User: The target is a cystatin domain-containing protein from Rhabditomorpha, possibly just one domain of it, and the binder is a 126-residue nanobody.

Target: MVGGHTEQDPTKKEYTDFAWKAVKGINDQASNNGPYYYVPIKVVKATTQVVAGLSTNLEVLVGESTCKKGELQAHEISASNCQAKEGGSRALYKVNIWEKPWENFEQFNVEKIRDVAANEQI

Starting nanobody: EVQLVESGGGLVQAGDSLRLSCTASGRTGSRALMAWFRQAPGKEREFVSVIKMSDGDTDYADSVRGRFSISADSAKNTVYLQMNSLKPEDTAVYYCAVFVLDDDDEDRPPEWVAHWGQGTQVTVSS

Where is the site?

Advisor: It spans the target's helical Lys13, Glu14 and Asp17, strand residues including Val50, Leu54 and Glu99, and loop residues including Thr6, Ala52, Pro101 and Trp102. Nanobody numbering is sequential, not an antibody scheme. All structures and outcomes here are computed, so every statement about binding rests on a prediction rather than a measurement.

User: Each round is compared with the working design, the best so far. What does D59M in CDR2 do?

Advisor: The modelled interaction gets weaker, so the start remains the working design. The binder's Asp59 lies against the target's Val50 and Val51 and hydrogen-bonds to the backbone of Ala52. Methionine cannot supply a comparable bond, which may matter, but its complex is too uncertain for contacts to be read.

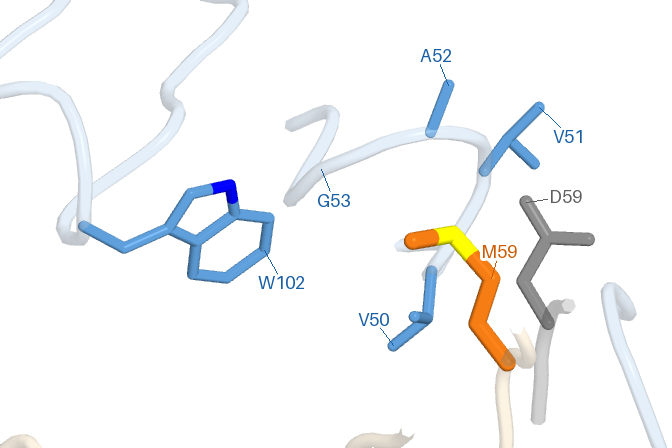
D59M near the target's Val50, Val51 and Ala52, with the old side chain gray, the new one orange and target residues blue. Only one of the repeated predictions is pictured each time, with dashes for its possible hydrogen bonds; only those that persist from model to model count as bonds in the text.

User: What about R31S/T58A, in CDR1 and CDR2?

Advisor: The pair strengthens the modelled interaction and enters the working design. The binder's Arg31 forms a salt bridge with the target's Glu14, whereas Ser31 offers a hydrogen bond. Thr58 touches the target's Met1, while Ala58 only grazes its Val50. Elsewhere, the binder's Asp103 gains a salt bridge to Lys13 but nears the like-charged Asp17, and its Lys52 lets go of the target's Thr48 and Val50. Neither replacement can be credited alone.

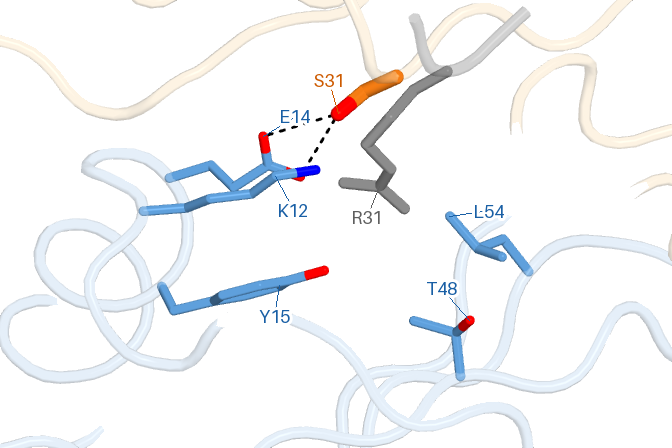
R31S with the target's Lys12, Glu14 and Tyr15.

User: And A58S/D103T, in CDR2 and CDR3?

Advisor: The modelled interaction is about unchanged, and the pair is not kept. Ser58 skims the target's Val50 as alanine does. Thr103 gives up aspartate's bonds to the target's Lys13 and Glu14, but also escapes the negative charge of Asp17, so loss and relief may cancel.

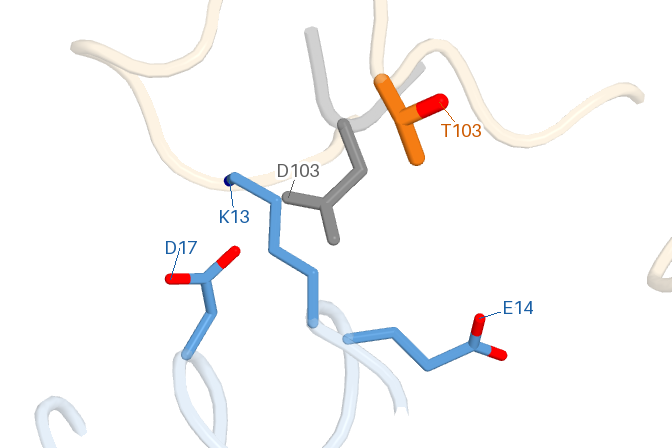
D103T beside the target's Lys13, Glu14 and Asp17.

User: How does W112N in CDR3 fare?

Advisor: It weakens the modelled interaction, and Trp112 stays. That ring rests against the target's Leu54, Glu99 and Pro101 and hydrogen-bonds to Glu99. Asparagine, probably too small to span this patch, makes no lasting contact. The binder's Leu101 also loses Glu14, and Asp103 its salt bridge.

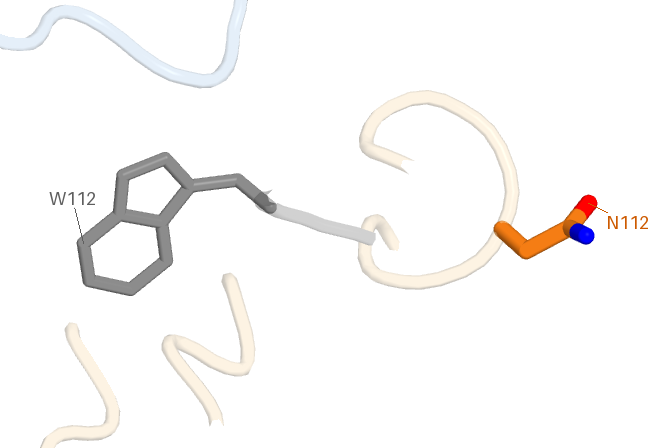
W112N with the old binder laid onto the new pose and no target residue close enough to draw.

User: What happens with D57Y in CDR2?

Advisor: The modelled interaction gets weaker, so tyrosine is dropped. The binder's Asp57 both touches the target's Val50 and hydrogen-bonds to its backbone. Tyr57 keeps the touch and reaches the target's Met1 and Gly4, but the added surface apparently cannot make up for the missing bond.

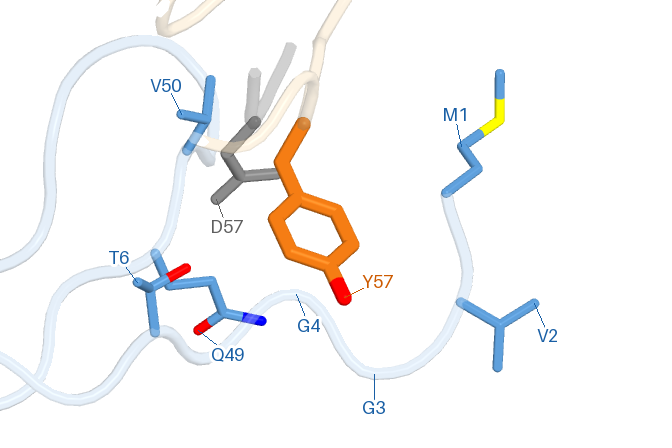
D57Y among the target's Met1, Gly4 and Val50.

User: And T28I in CDR1?

Advisor: Here the modelled interaction gets stronger, and Ile28 joins the working design. Neither the polar threonine nor the hydrophobic isoleucine has a persistent contact with the target, so the contacts do not explain the gain.

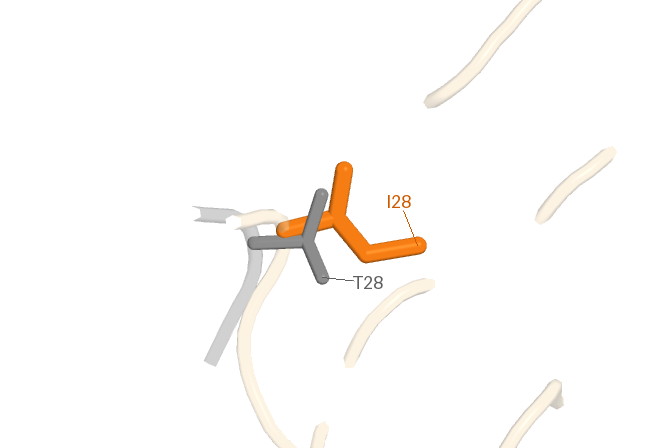
T28I, with no target residue near enough to be drawn.

User: What does D57N do?

Advisor: It gives a weaker modelled interaction, and Asp57 is retained. Asparagine is similar in size but neutral. It touches the target's Gly3 and Val50 and hydrogen-bonds to Thr6 and the Gly4 backbone, while the binder's Asp55 also bonds to Thr6. The bond to the target's Val50 backbone is again missing, which suggests that these new bonds are no substitute.

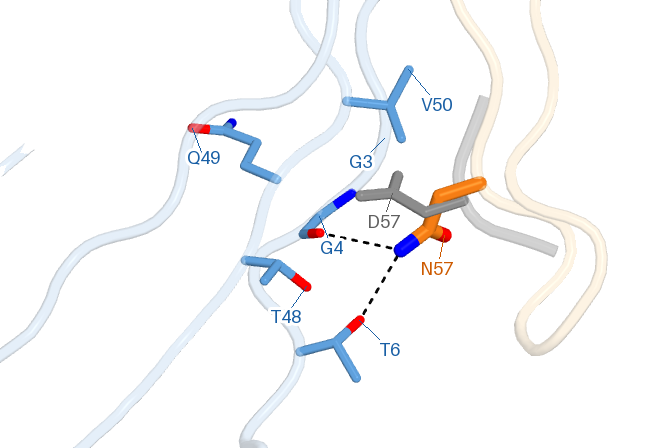
D57N with the target's Gly3, Gly4, Thr6 and Val50.

User: How about P110A in CDR3?

Advisor: The modelled interaction strengthens, and Ala110 is carried forward. Proline sits against the target's Asp17 and Phe18. Alanine sits against Glu14 and bonds to Asp17 through its backbone, plausibly using the amide hydrogen that proline lacks. The binder's Pro109 now meets Asp17 and its Arg108 backbone bonds to Lys13, although Asp103 loses its salt bridge and its hold on Glu14.

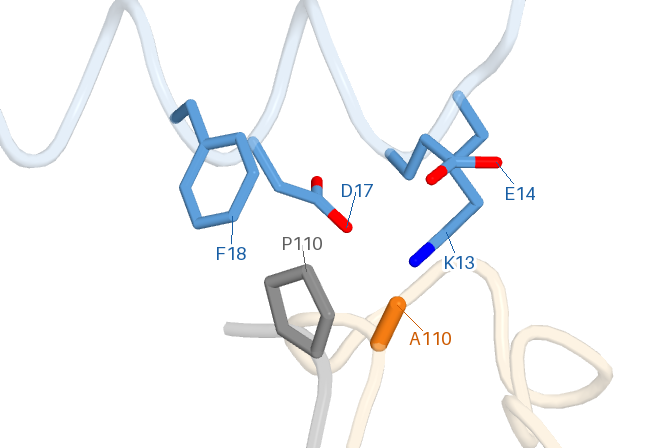
P110A beside the target's Lys13, Glu14, Asp17 and Phe18.

User: What comes of F99L/L101Q, both in CDR3?

Advisor: The modelled interaction gets much weaker, and both are discarded. The binder's Phe99 lies against the target's Pro101 and Trp102, and its Leu101 against Glu14. Losing an aromatic ring and making a hydrophobic side chain polar could each be costly, but no reliable pose emerges and the two effects cannot be separated.

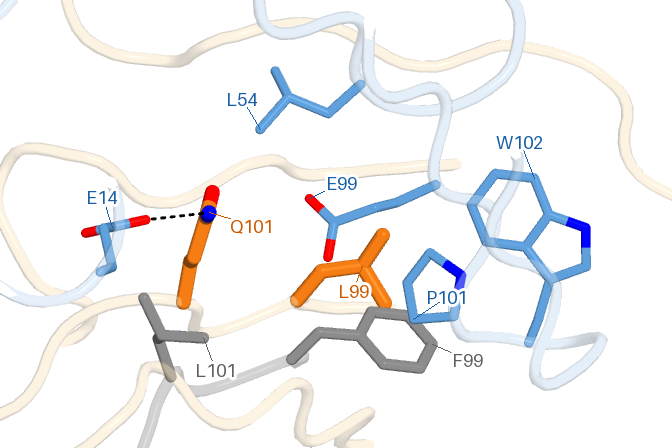
F99L/L101Q with the target's Glu14, Pro101 and Trp102.

User: And E106I in CDR3?

Advisor: The modelled interaction holds about level, so Glu106 stays. Both side chains lean on the target's Lys13, suggesting that this contact needs no negative charge. The binder's Ala110 slips off Glu14 without evident cost.

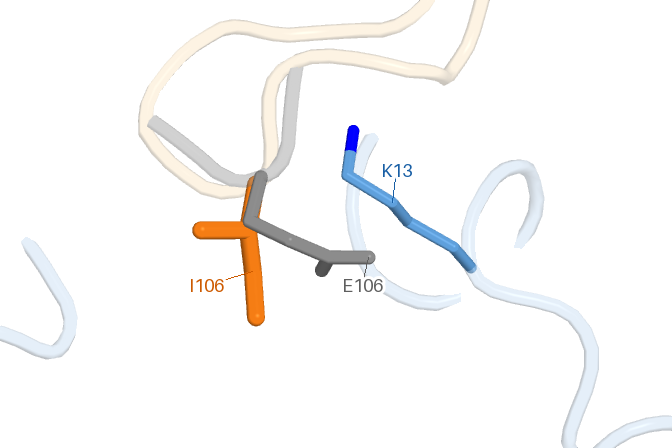
E106I next to the target's Lys13.

User: What about V50F/D59A in the binder's CDR2?

Advisor: A far weaker modelled interaction results, and neither is kept. The binder's Val50 touches the target's Trp102, and Phe50 extends that contact to the target's Val50 and Gly53. Ala59 loses the bond to the Ala52 backbone and only brushes the target's Val50 and Val51. The binder's Pro109, Ala110 and Trp112 lose Asp17, Glu14 and Leu54, respectively. The missing aspartate fits the D59M result, though the bulky ring may also displace the binder.

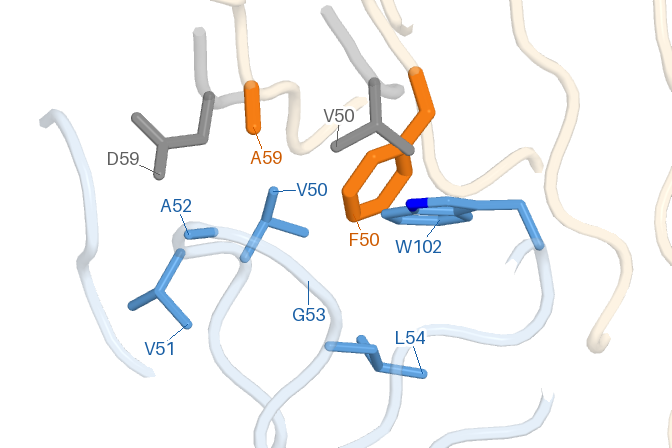
V50F/D59A with the target's Val50, Val51, Ala52, Gly53 and Trp102.

User: How does L101F fare?

Advisor: The modelled interaction weakens, leaving Leu101 in place. Phenylalanine still meets the target's Glu14, but the binder's Arg108, Pro109 and Ala110 lose contacts with Lys13, Asp17 and Glu14. The larger ring may push this stretch of CDR3 off the helix.

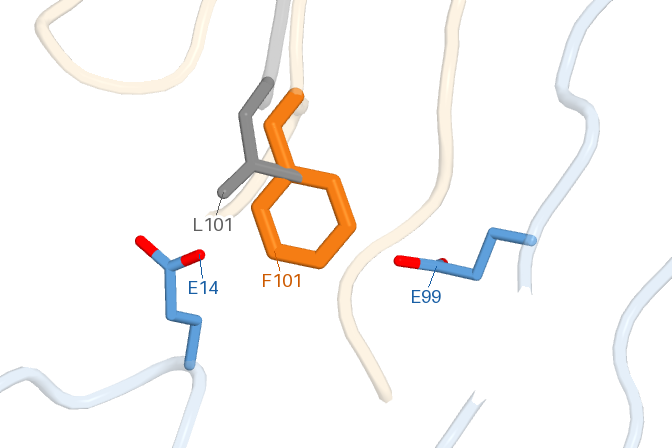
L101F with the target's Glu14 and Glu99.

User: And D57F?

Advisor: This makes the modelled interaction weaker and is not adopted. Like tyrosine, Phe57 touches the target's Met1, Gly4 and Val50 without bonding to the Val50 backbone. The binder's Gly56 and Ala58 gain backbone-to-backbone bonds with Met1, but holding the target's N-terminus seems a poor exchange.

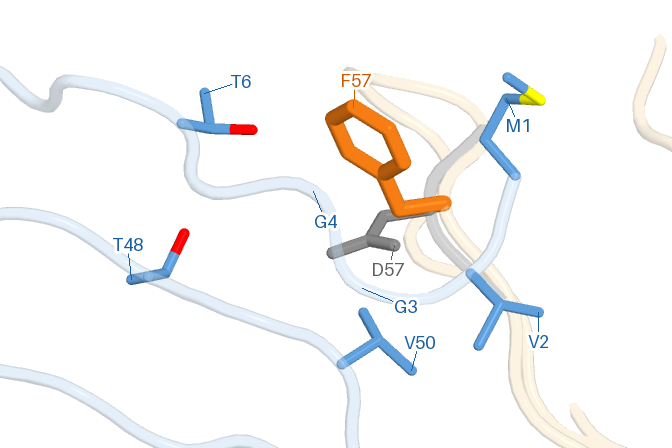
D57F among the target's Met1, Gly4 and Val50.

User: What does D55T/D57K do in CDR2?

Advisor: The modelled interaction gets weaker, so both aspartates remain. Thr55 still touches the target's Thr6, and Lys57 its Val50, but each loses the hydrogen bond that aspartate makes there. Lysine's side chain cannot accept such a bond, though its share of the decline is unknown.

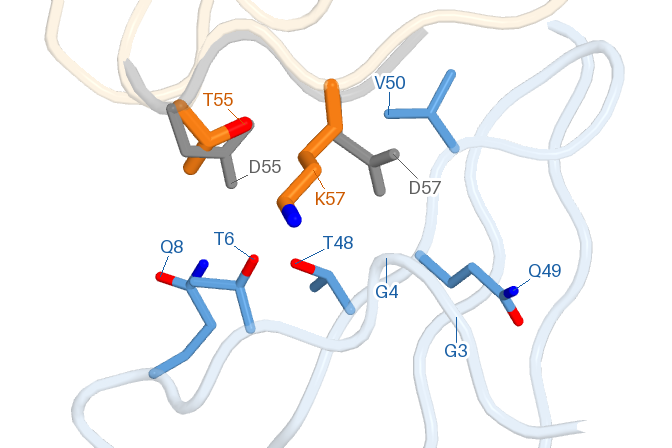
D55T/D57K with the target's Thr6, Thr48 and Val50.

User: How about A58L?

Advisor: There is no real change in the modelled interaction, and Ala58 stays. Despite its size, leucine only skims the target's Val50, so this position seems to have little to grip. The binder's Asp103 also comes near the like-charged Glu14.

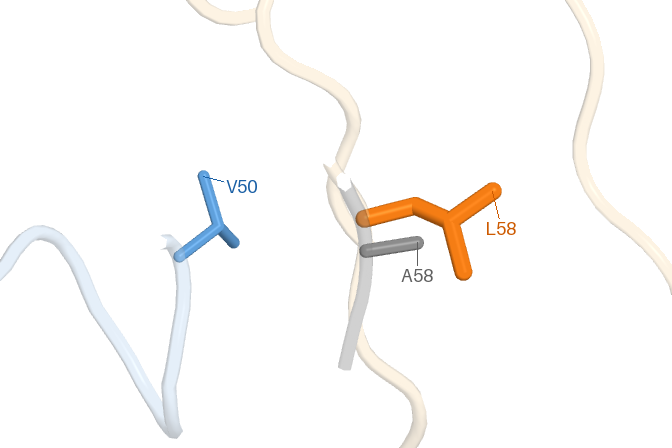
A58L near the target's Val50.

User: And D57G/L101F?

Advisor: Together they make the modelled interaction much weaker, and both are left out. Gly57 has no side chain to bond with the target's Val50 and hardly reaches it. Phe101 stays on Glu14, while the binder's Pro109 and Ala110 again lose their side-on contacts with the helix. L101F alone costs less, so removing Asp57 probably adds to the damage.

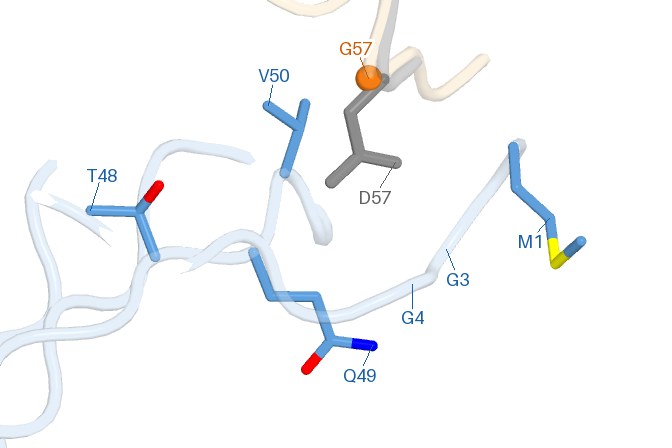
D57G with the target's Gly4, Gln49 and Val50.

User: What happens with D57I/R108D?

Advisor: The modelled interaction weakens sharply, and the working design stands. Isoleucine cannot reproduce Asp57's bond to the target's Val50. The binder's Arg108 bonds to Lys13 through its backbone, and aspartate there would add negative charge near an acidic helix face. Both explanations are tentative, because the complex has no dependable pose.

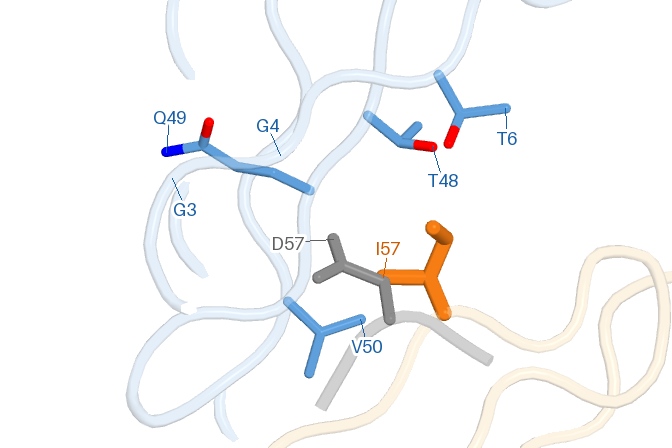
D57I with the target's Thr6, Gln49 and Val50.

User: What about D103T/A114G in CDR3?

Advisor: The modelled interaction gets stronger, and both enter the working design. Asp103 by now only grazes the target's Lys13, and Thr103 grazes Lys13 and Glu14. Neither alanine nor glycine at 114 holds the target. Elsewhere, the binder's Phe47 gains Ala52 and its Trp116 gains Trp102, while Asp55 no longer rests against Thr6. Shedding a charge near the acidic helix or loosening the loop could help, but D103T brings no gain in its earlier pairing, and neither replacement is isolated.

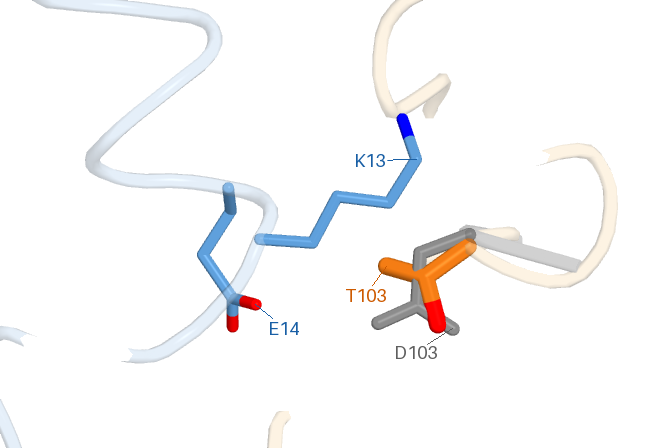
D103T beside the target's Lys13 and Glu14.

User: Which design is best overall, and what does this target want?

Advisor: The best carries T28I/R31S/T58A/D103T/P110A/A114G. Its modelled interaction is far stronger than the start's, and its interface is predicted with confidence.

Final nanobody: EVQLVESGGGLVQAGDSLRLSCTASGRIGSSALMAWFRQAPGKEREFVSVIKMSDGDADYADSVRGRFSISADSAKNTVYLQMNSLKPEDTAVYYCAVFVLDTDDEDRPAEWVGHWGQGTQVTVSS

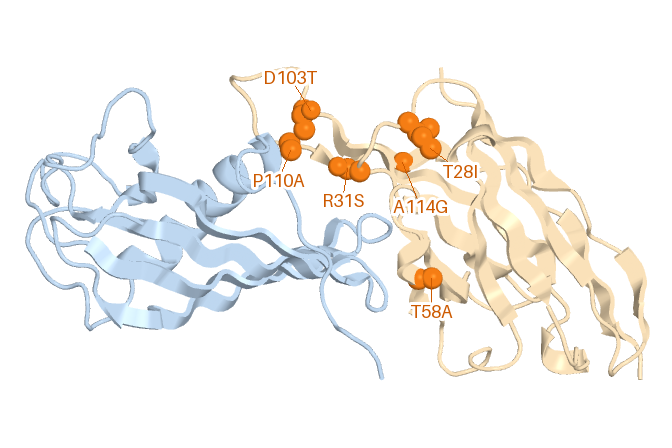
The whole final complex, with the target pale blue, the binder pale orange and side chains that differ from the start as orange spheres.

The predictions favor aspartates at binder positions 57 and 59, bonding to the backbone of the target's Val50 and Ala52. They also favor tryptophan at 112, covering Leu54, Glu99 and Pro101. The binder's Phe37, Phe47, Val50, Phe99 and Trp116 form a hydrophobic surface for the target's Trp102, though none is tested alone.

Along the target's helix, the predictions favor leucine at binder position 101 against Glu14, and alanine at 110 with its backbone free to bond to Asp17. Ser31 and Thr103 are compatible with this face, though each arrives in a pair, and Ile28 helps for reasons the contacts do not show. Positions 58 and 106 appear tolerant.

The predictions argue against replacing Asp57 or Asp59, shrinking Trp112, putting a bulky ring at 101, or trading the bond to the target's Val50 for extra contacts with its N-terminus.